Mutations at the interface of a minibinder and a DUF7668 domain

The starting design is a helical minibinder of 92 residues that lays its N-terminal tail and first two helices against a largely β-stranded surface of its target, a DUF7668 domain-containing protein from Rhodospirillales. All structures and binding outcomes described here come from computational prediction, and none is measured.

Target sequence: MAKATRFSLSDGERQAIADLVGVLARGAFEDLVRDGRAGRLSAAELKRVIAQYGRRLTELPGSAFDLADCYRLEDKPEKLAIDLPLWTVEDGRSDLTLSLTLQRMGSEIALRIDDLHVL

Starting binder sequence: QNTVEEIQAEKAKKYIKEMKGNNKAEVVSIFKNEEYRLRDLGLDKFGDIYKKLAEKVAKKEVSPEDEGKEFGKYVSRLIMQEFEKEGIKVNQ

A model of the two together, with the target as the first chain:
């Protein structure tokens, strides 16, 4: 039976996620597409979801990572599945959820968005 | 340490509990993206579940007056049904 482990993120991983969220908050969606971090999502899809949500995204506070749900599979230890809520100016913590895949590649990490949705 | 089945069951329970205000297009998108992430992780069994969920929700006719709480109940029932077909109980 396949096994998975829940765990917390490293400081470098948290910084990479915070940087990605900063790009989202600035509305620089084409940058995420250009560098591959948008995954299967287009800039138009990201813009639409955020515009329909109707709140202004902020950078993540440090405490945001306490709410992250992270796991990895034992047979694919280099990939982490991550879900975390985003923050807004108007409400603080939101129910707008960012789903990410993080891949560890030695000392480097690669990060991509899998989905952005209200949940 | 949890099994993959236990982790996926807990995630399904979270969807059942929290997916109350999502409209049809949002639900289909969530389930499709779950399928894609799960297949990338090598979890095709669970990818198949979310593919079927997305297909069934996409075919569901929803009137404006039914889209709120009643649609959420339909989605919750569908999640429970599709996981139970695989022997996984996700009722709360």

The binder's Asn2 and Val4 form backbone hydrogen bonds with the target's Ala4 and Ala2. Helix 1 runs past target Tyr71 and Asp83 to Leu119, and helix 2 crosses target Asp114, Asp115 and His117. Each variant is compared with the parent, the best design up to that point, and all mutations are in the binder.

For the binder carrying Q1Y and S29Y, predicted association with the target is disfavored relative to the parent. In the parent, Gln1 hydrogen-bonds to target Thr5 and Ser29 grazes target Asp115. Aromatic rings may suit these polar sites poorly, but the variant cannot be placed reliably on the target, and neither mutation can be singled out.

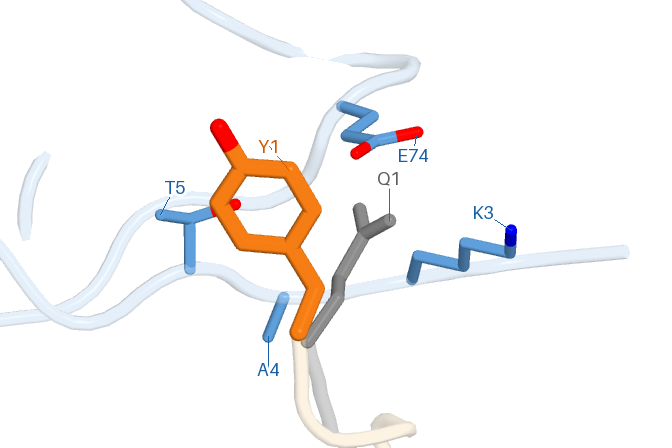
Q1Y near target Lys3, Ala4, Thr5 and Glu74, with the old side chain gray, the new one orange and target residues blue. Only one of the repeated predictions is pictured each time, with dashes for its possible hydrogen bonds; only those that persist from model to model count as bonds in the text.

If T3V, K11R, I30E and D40K are made, the binder is predicted to bind far worse, with no dependable binding mode. The parent's Thr3 rests on target Met1, Lys11 pairs with target Asp83, and Ile30 lies against target His117. Asp40 forms salt bridges with target Lys79 and Arg112, so a lysine there plausibly turns attraction into repulsion, although any of the mutations may contribute.

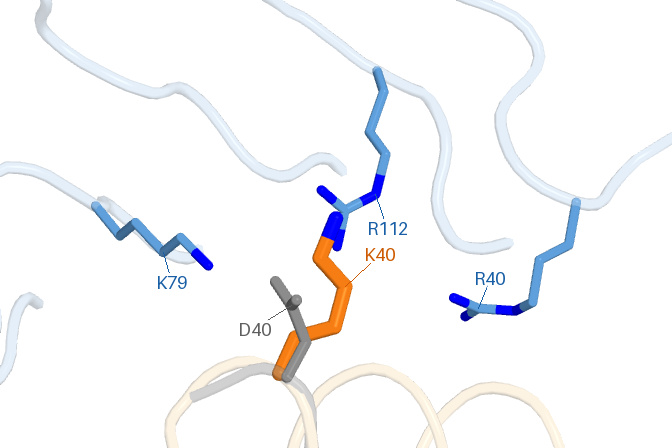
D40K overlaid on the parent's pose, with target Arg40, Lys79 and Arg112.

After I30E alone, the modelled binder holds the target far more loosely than the parent does, and its position becomes uncertain. Glutamate replaces the hydrocarbon against target His117 with a carboxylate near target Asp115. Burying that charge beside another acid is probably costly, and this mutation could by itself account for the preceding result.

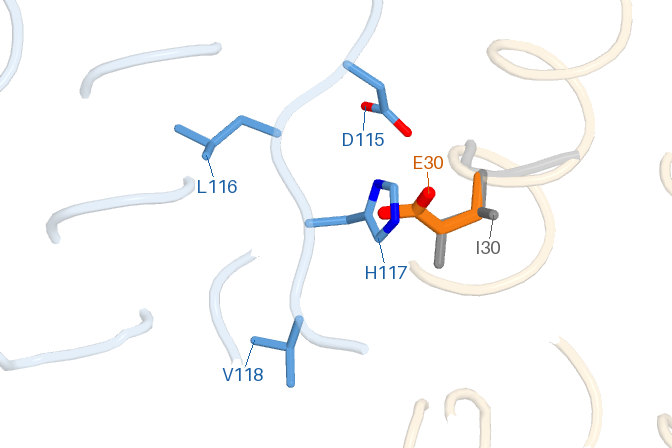
I30E overlaid on the parent's pose, with target Asp115, Leu116, His117 and Val118.

Predicted affinity following S29R turns out higher. Where serine hardly reaches target Asp115, the long arginine forms a salt bridge with it and hydrogen-bonds to the backbone of target Leu116. These bonds appear to outweigh the nearby positive charge of target Arg48. Elsewhere, binder Tyr15 gains a hydrogen bond to target His117, binder Glu18 approaches target Asp95, and binder Met19 and Asn22 lose their contacts with the target's C-terminus. This variant becomes the parent.

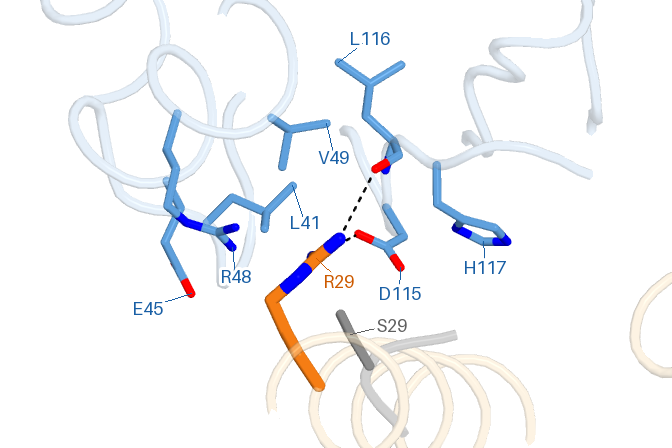
S29R with nearby target residues, including Arg48, Asp115 and Leu116.

Computed binding strength for the variant with K14H and E26V seems far lower than for the parent. In the parent, Lys14 leans on target Leu119 and Glu26 pairs with target Arg48. Valine cannot keep that salt bridge, and histidine lacks lysine's reach. No reliable complex emerges to show which matters more.

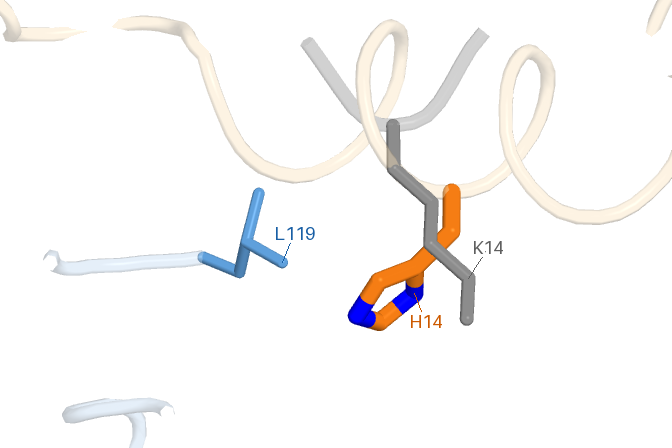
K14H beside target Leu119.

The predicted effect of R29Q is unfavorable for binding. The shorter, neutral glutamine only brushes target Asp115, giving up both the salt bridge and the hydrogen bond to target Leu116. Binder Tyr15 also loses its bond to target His117. Polarity alone thus seems insufficient at position 29, where arginine supplies charge and reach.

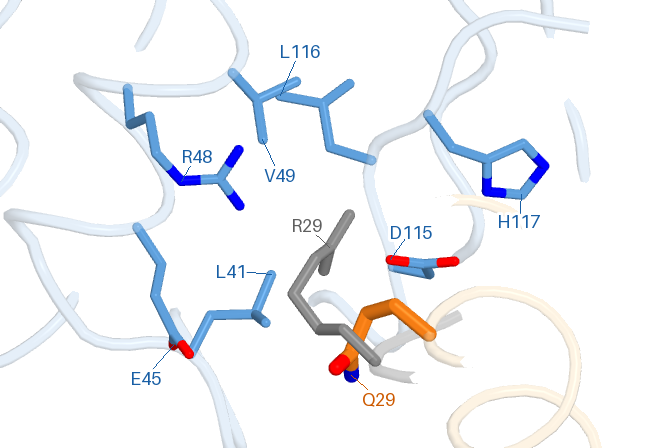
R29Q with nearby target residues, including Arg48, Asp115 and Leu116.

With E5Q, I30E, N33F and R37M, predicted association is strongly disfavored, and no arrangement is trustworthy. The parent's Glu5 touches target Met1, and Asn33 hydrogen-bonds to target Asp115. Its Arg37 bridges target Asp83 and Asp114 while bonding to the backbone of target Ile82 and Leu100. Phenylalanine and methionine cannot replace these polar bonds, but the presence of I30E, already damaging alone, obscures their cost.

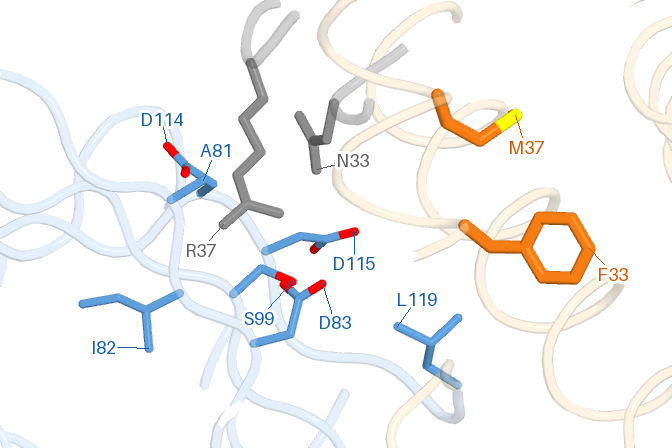
R37M and N33F overlaid on the parent's pose, with target residues including Asp83, Asp114 and Asp115.

If T3V, V4K, Y15N and N33R are made, the binder is expected to bind much worse. The parent's Thr3 and Val4 sit at the target's N-terminus, Tyr15 contacts target His117 and Leu119, and Asn33 meets target Asp115. Lysine brings charge to a nonpolar contact with target Ala2, asparagine lacks tyrosine's ring, and arginine may crowd position 33. Without a credible model of the complex, these remain possibilities.

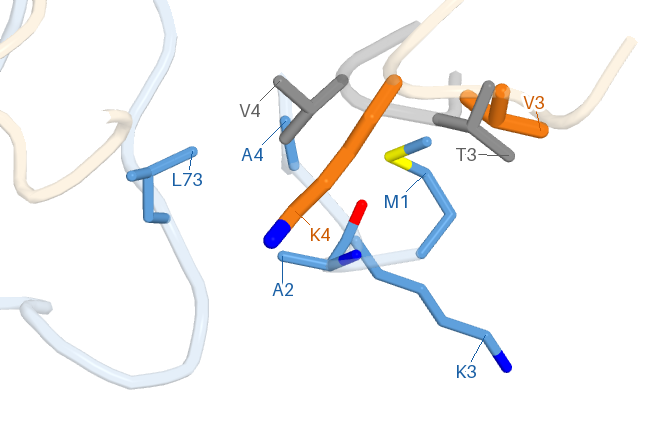
V4K and T3V overlaid on the parent's pose, with target Met1, Ala2, Lys3, Ala4 and Leu73.

After N33Q and R37L, the binder is predicted to hold on far more loosely, with no well-defined placement. Glutamine keeps the amide of Asn33 but extends it, possibly beyond a good fit with target Asp115. Leucine removes the charge that pairs with target Asp83 and Asp114. That is the larger chemical change, although this variant does not isolate it.

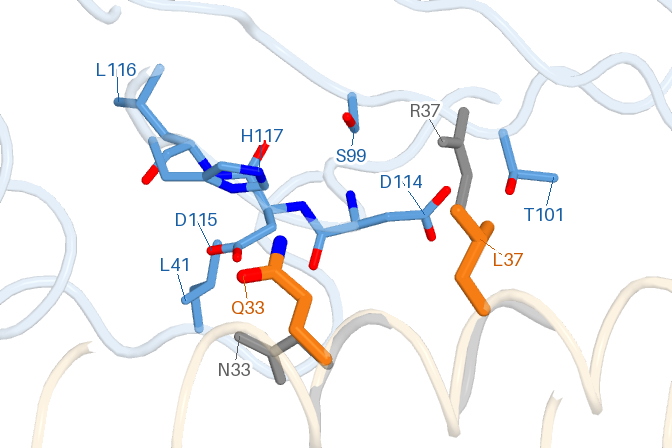
R37L and N33Q overlaid on the parent's pose, with target residues including Ser99, Asp114 and Asp115.

Computed affinity following E5S, R29L, Y36L and R37K turns out much lower, and the binding mode is unresolved. The parent's Glu5 and Tyr36 lie against target Met1 and Arg40, and both become smaller. Leu29 cannot pair with target Asp115, while Lys37 keeps its charge but offers fewer hydrogen-bond donors. Losing both arginines from the acidic patch is a plausible cause.

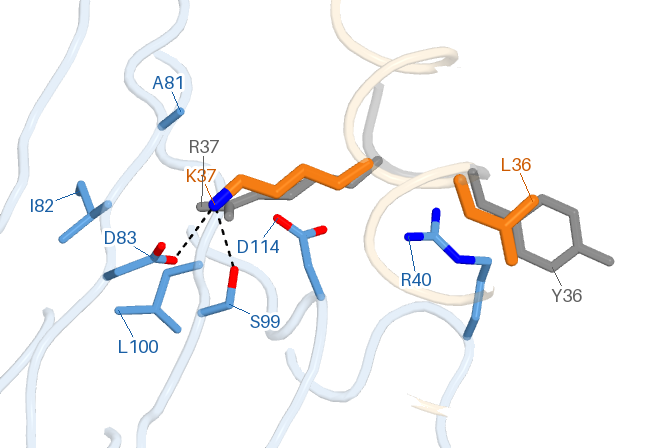
R37K and Y36L with target residues including Arg40, Asp83 and Asp114.

Predicted binding strength for the variant with N2E and E18Y seems higher than for the parent. Glu2 keeps the backbone hydrogen bond to target Ala4 and adds a salt bridge with target Arg6. Tyr18 still covers target Leu119 but no longer places a negative charge near target Asp95. Either change could explain the gain, which comes despite binder Tyr15 losing its hydrogen bond to target His117. Both mutations are carried forward.

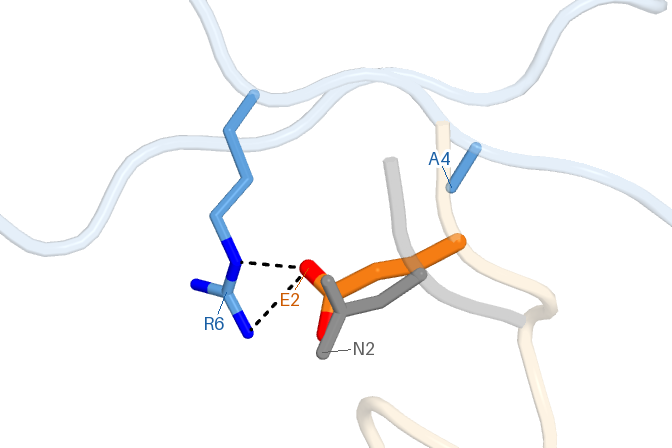
N2E beside target Ala4 and Arg6.

The computed effect of R37N is strongly unfavorable for binding, leaving the binder without a reliable position. Asparagine is polar but short and neutral, and is unlikely to span target Asp83, Asp114 and the backbone of target Ile82 and Leu100 as arginine does. This single mutation marks Arg37 as a probable anchor, consistent with the earlier variants that replace it.

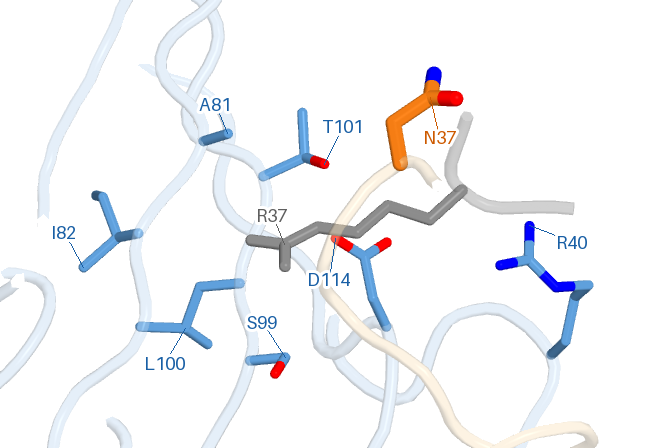
R37N overlaid on the parent's pose, with target residues including Ile82, Leu100 and Asp114.

For the binder carrying E2G and G42P, predicted association is heavily disfavored. Gly2 cannot form the salt bridge with target Arg6 and may loosen the backbone pairing with target Ala4. The parent's Gly42 only skims target Lys76, but a rigid proline could distort the loop after helix 2. The modelled complex is too uncertain to separate these explanations.

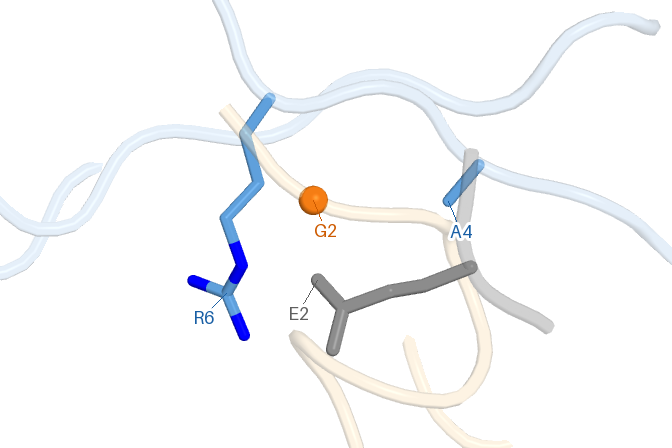
E2G overlaid on the parent's pose, with target Ala4 and Arg6.

If Y18K and N22F are made, the binder is predicted to bind better. Lys18 retains the contact with target Leu119, adds packing against target Val118, and forms a salt bridge with target Asp95. Phe22 also rests on Val118, where asparagine has no stable contact. Complementary charge and added nonpolar contact could both help, and the pair passes into the new parent.

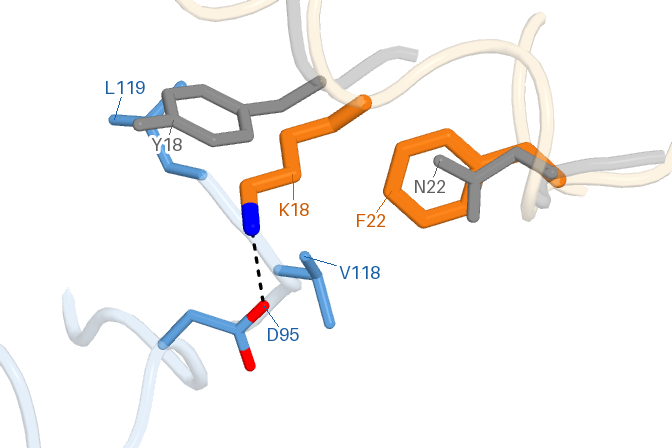
Y18K and N22F with target Asp95, Val118 and Leu119.

After L41I, the modelled binder holds the target much more loosely than the parent does. Both isomers lightly touch target Tyr71, Leu73, Lys76 and Ala81, and isoleucine loses only a faint contact with target Lys79, so local contacts explain little. Farther away, binder Glu2 and Val4 lose their backbone hydrogen bonds to the target, as does binder Arg29. The β-branched side chain may shift how the whole binder is seated.

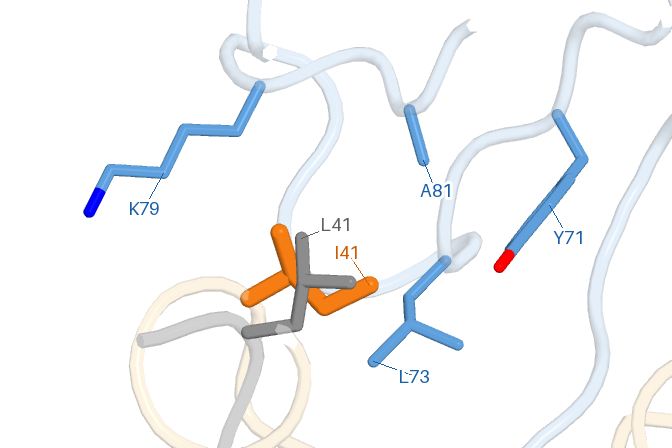
L41I with target Tyr71, Leu73, Lys79 and Ala81.

Predicted affinity following A25D, I30V, Y36N and G72A turns out higher. Val30 preserves the nonpolar contact with target His117, and Asn36 lies against target Arg40 as tyrosine does. Positions 25 and 72 make no lasting target contact before or after, and binder Asp40 comes near the like-charged target Asp114. The contacts do not explain the gain, though alanine may stabilize helix 4. All four mutations are retained.

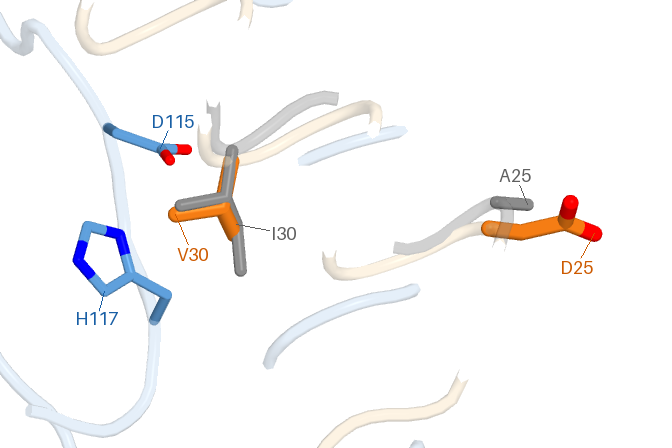
I30V and A25D with target Asp115 and His117.

Computed binding strength for the variant with N36Y and R37K seems lower than for the parent. Tyr36 keeps the contact with target Arg40. Lys37 pairs with target Asp83 and hydrogen-bonds to target Ser99, but loses arginine's salt bridge with target Asp114 and its backbone bonds to target Ile82 and Leu100. Although not isolated, these losses suggest that position 37 needs the branched guanidinium group as well as its charge.

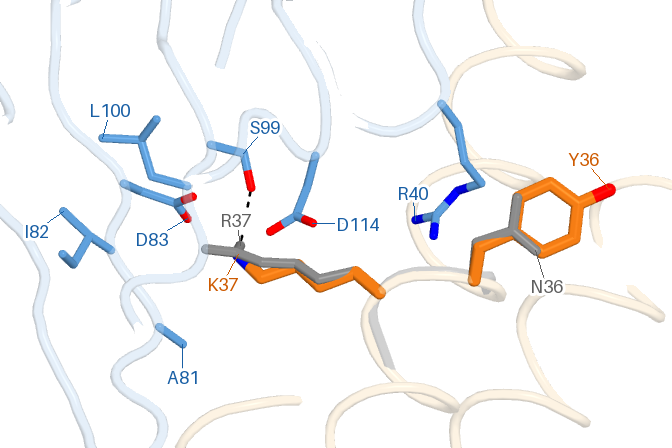
R37K and N36Y with target residues including Arg40, Asp83, Ser99 and Asp114.

The predicted effect of F22M is roughly neutral for binding, and the parent stands. Methionine does not sustain phenylalanine's contact with target Val118, so that contact appears dispensable. This indirectly points to Lys18 as the more useful half of the earlier pair.

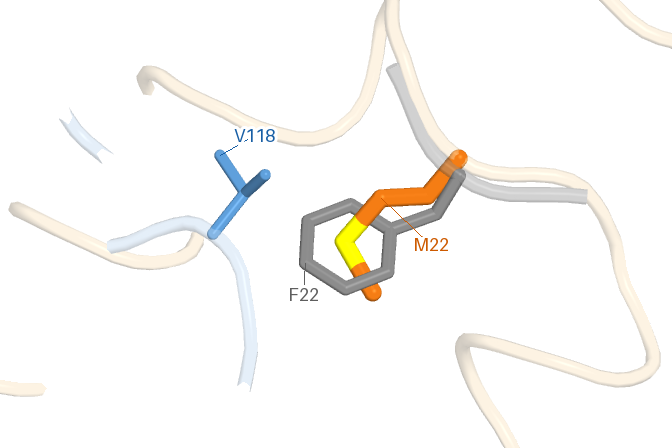
F22M beside target Val118.

With E2R, V4E, I7S and E26R, predicted association is strongly disfavored, and no convincing complex forms. The parent's Glu2 and Glu26 pair with target Arg6 and Arg48, so both reversals would set arginine against arginine. Glu4 and Ser7 also replace hydrocarbon that sits on target Ala2 and Tyr71. Each change could plausibly contribute.

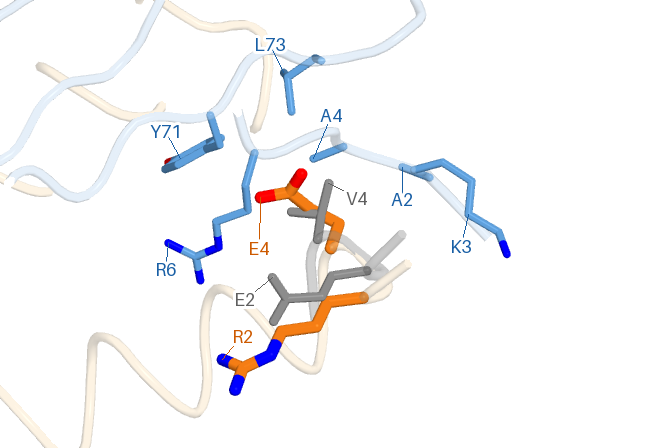
E2R and V4E overlaid on the parent's pose, with target residues including Ala2, Ala4 and Arg6.

The best design overall carries N2E, E18K, N22F, A25D, S29R, I30V, Y36N and G72A. It is predicted to bind far better than the starting design, through a confidently modelled interface.

Final binder sequence: QETVEEIQAEKAKKYIKKMKGFNKDEVVRVFKNEENRLRDLGLDKFGDIYKKLAEKVAKKEVSPEDEGKEFAKYVSRLIMQEFEKEGIKVNQ

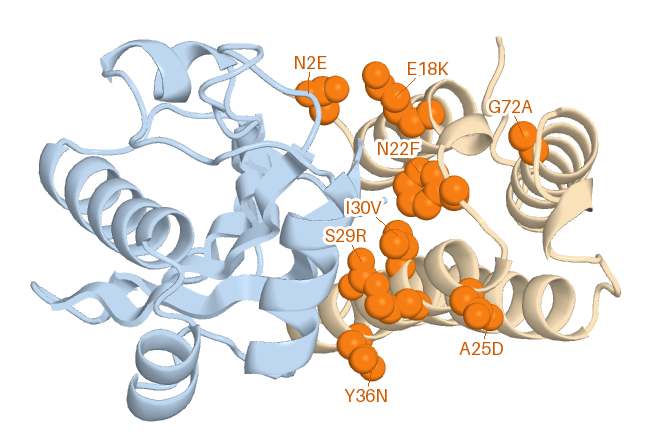
The final complex, with the target pale blue, the binder pale orange and side chains that differ from the start as orange spheres.

The predictions favor a binder that meets the target's acidic patch with arginines: Arg37 for target Asp83 and Asp114, and Arg29 for target Asp115, each also bonding to target backbone. They favor a nonpolar isoleucine or valine at binder position 30, against target His117, and leucine at position 41. Support from combined mutations, and therefore less certain, extends to binder Lys18 near target Asp95, Asn33 near target Asp115, and acids at binder positions 2, 26 and 40 facing target Arg6, Arg48 and Arg112. The best models also keep the binder's N-terminal backbone paired with the target's, while positions 22 and 36 appear more tolerant. The predictions argue against shorter or neutral side chains at 29 and 37, glutamate at 30, isoleucine at 41 and, more tentatively, positive charges opposite the target's basic residues.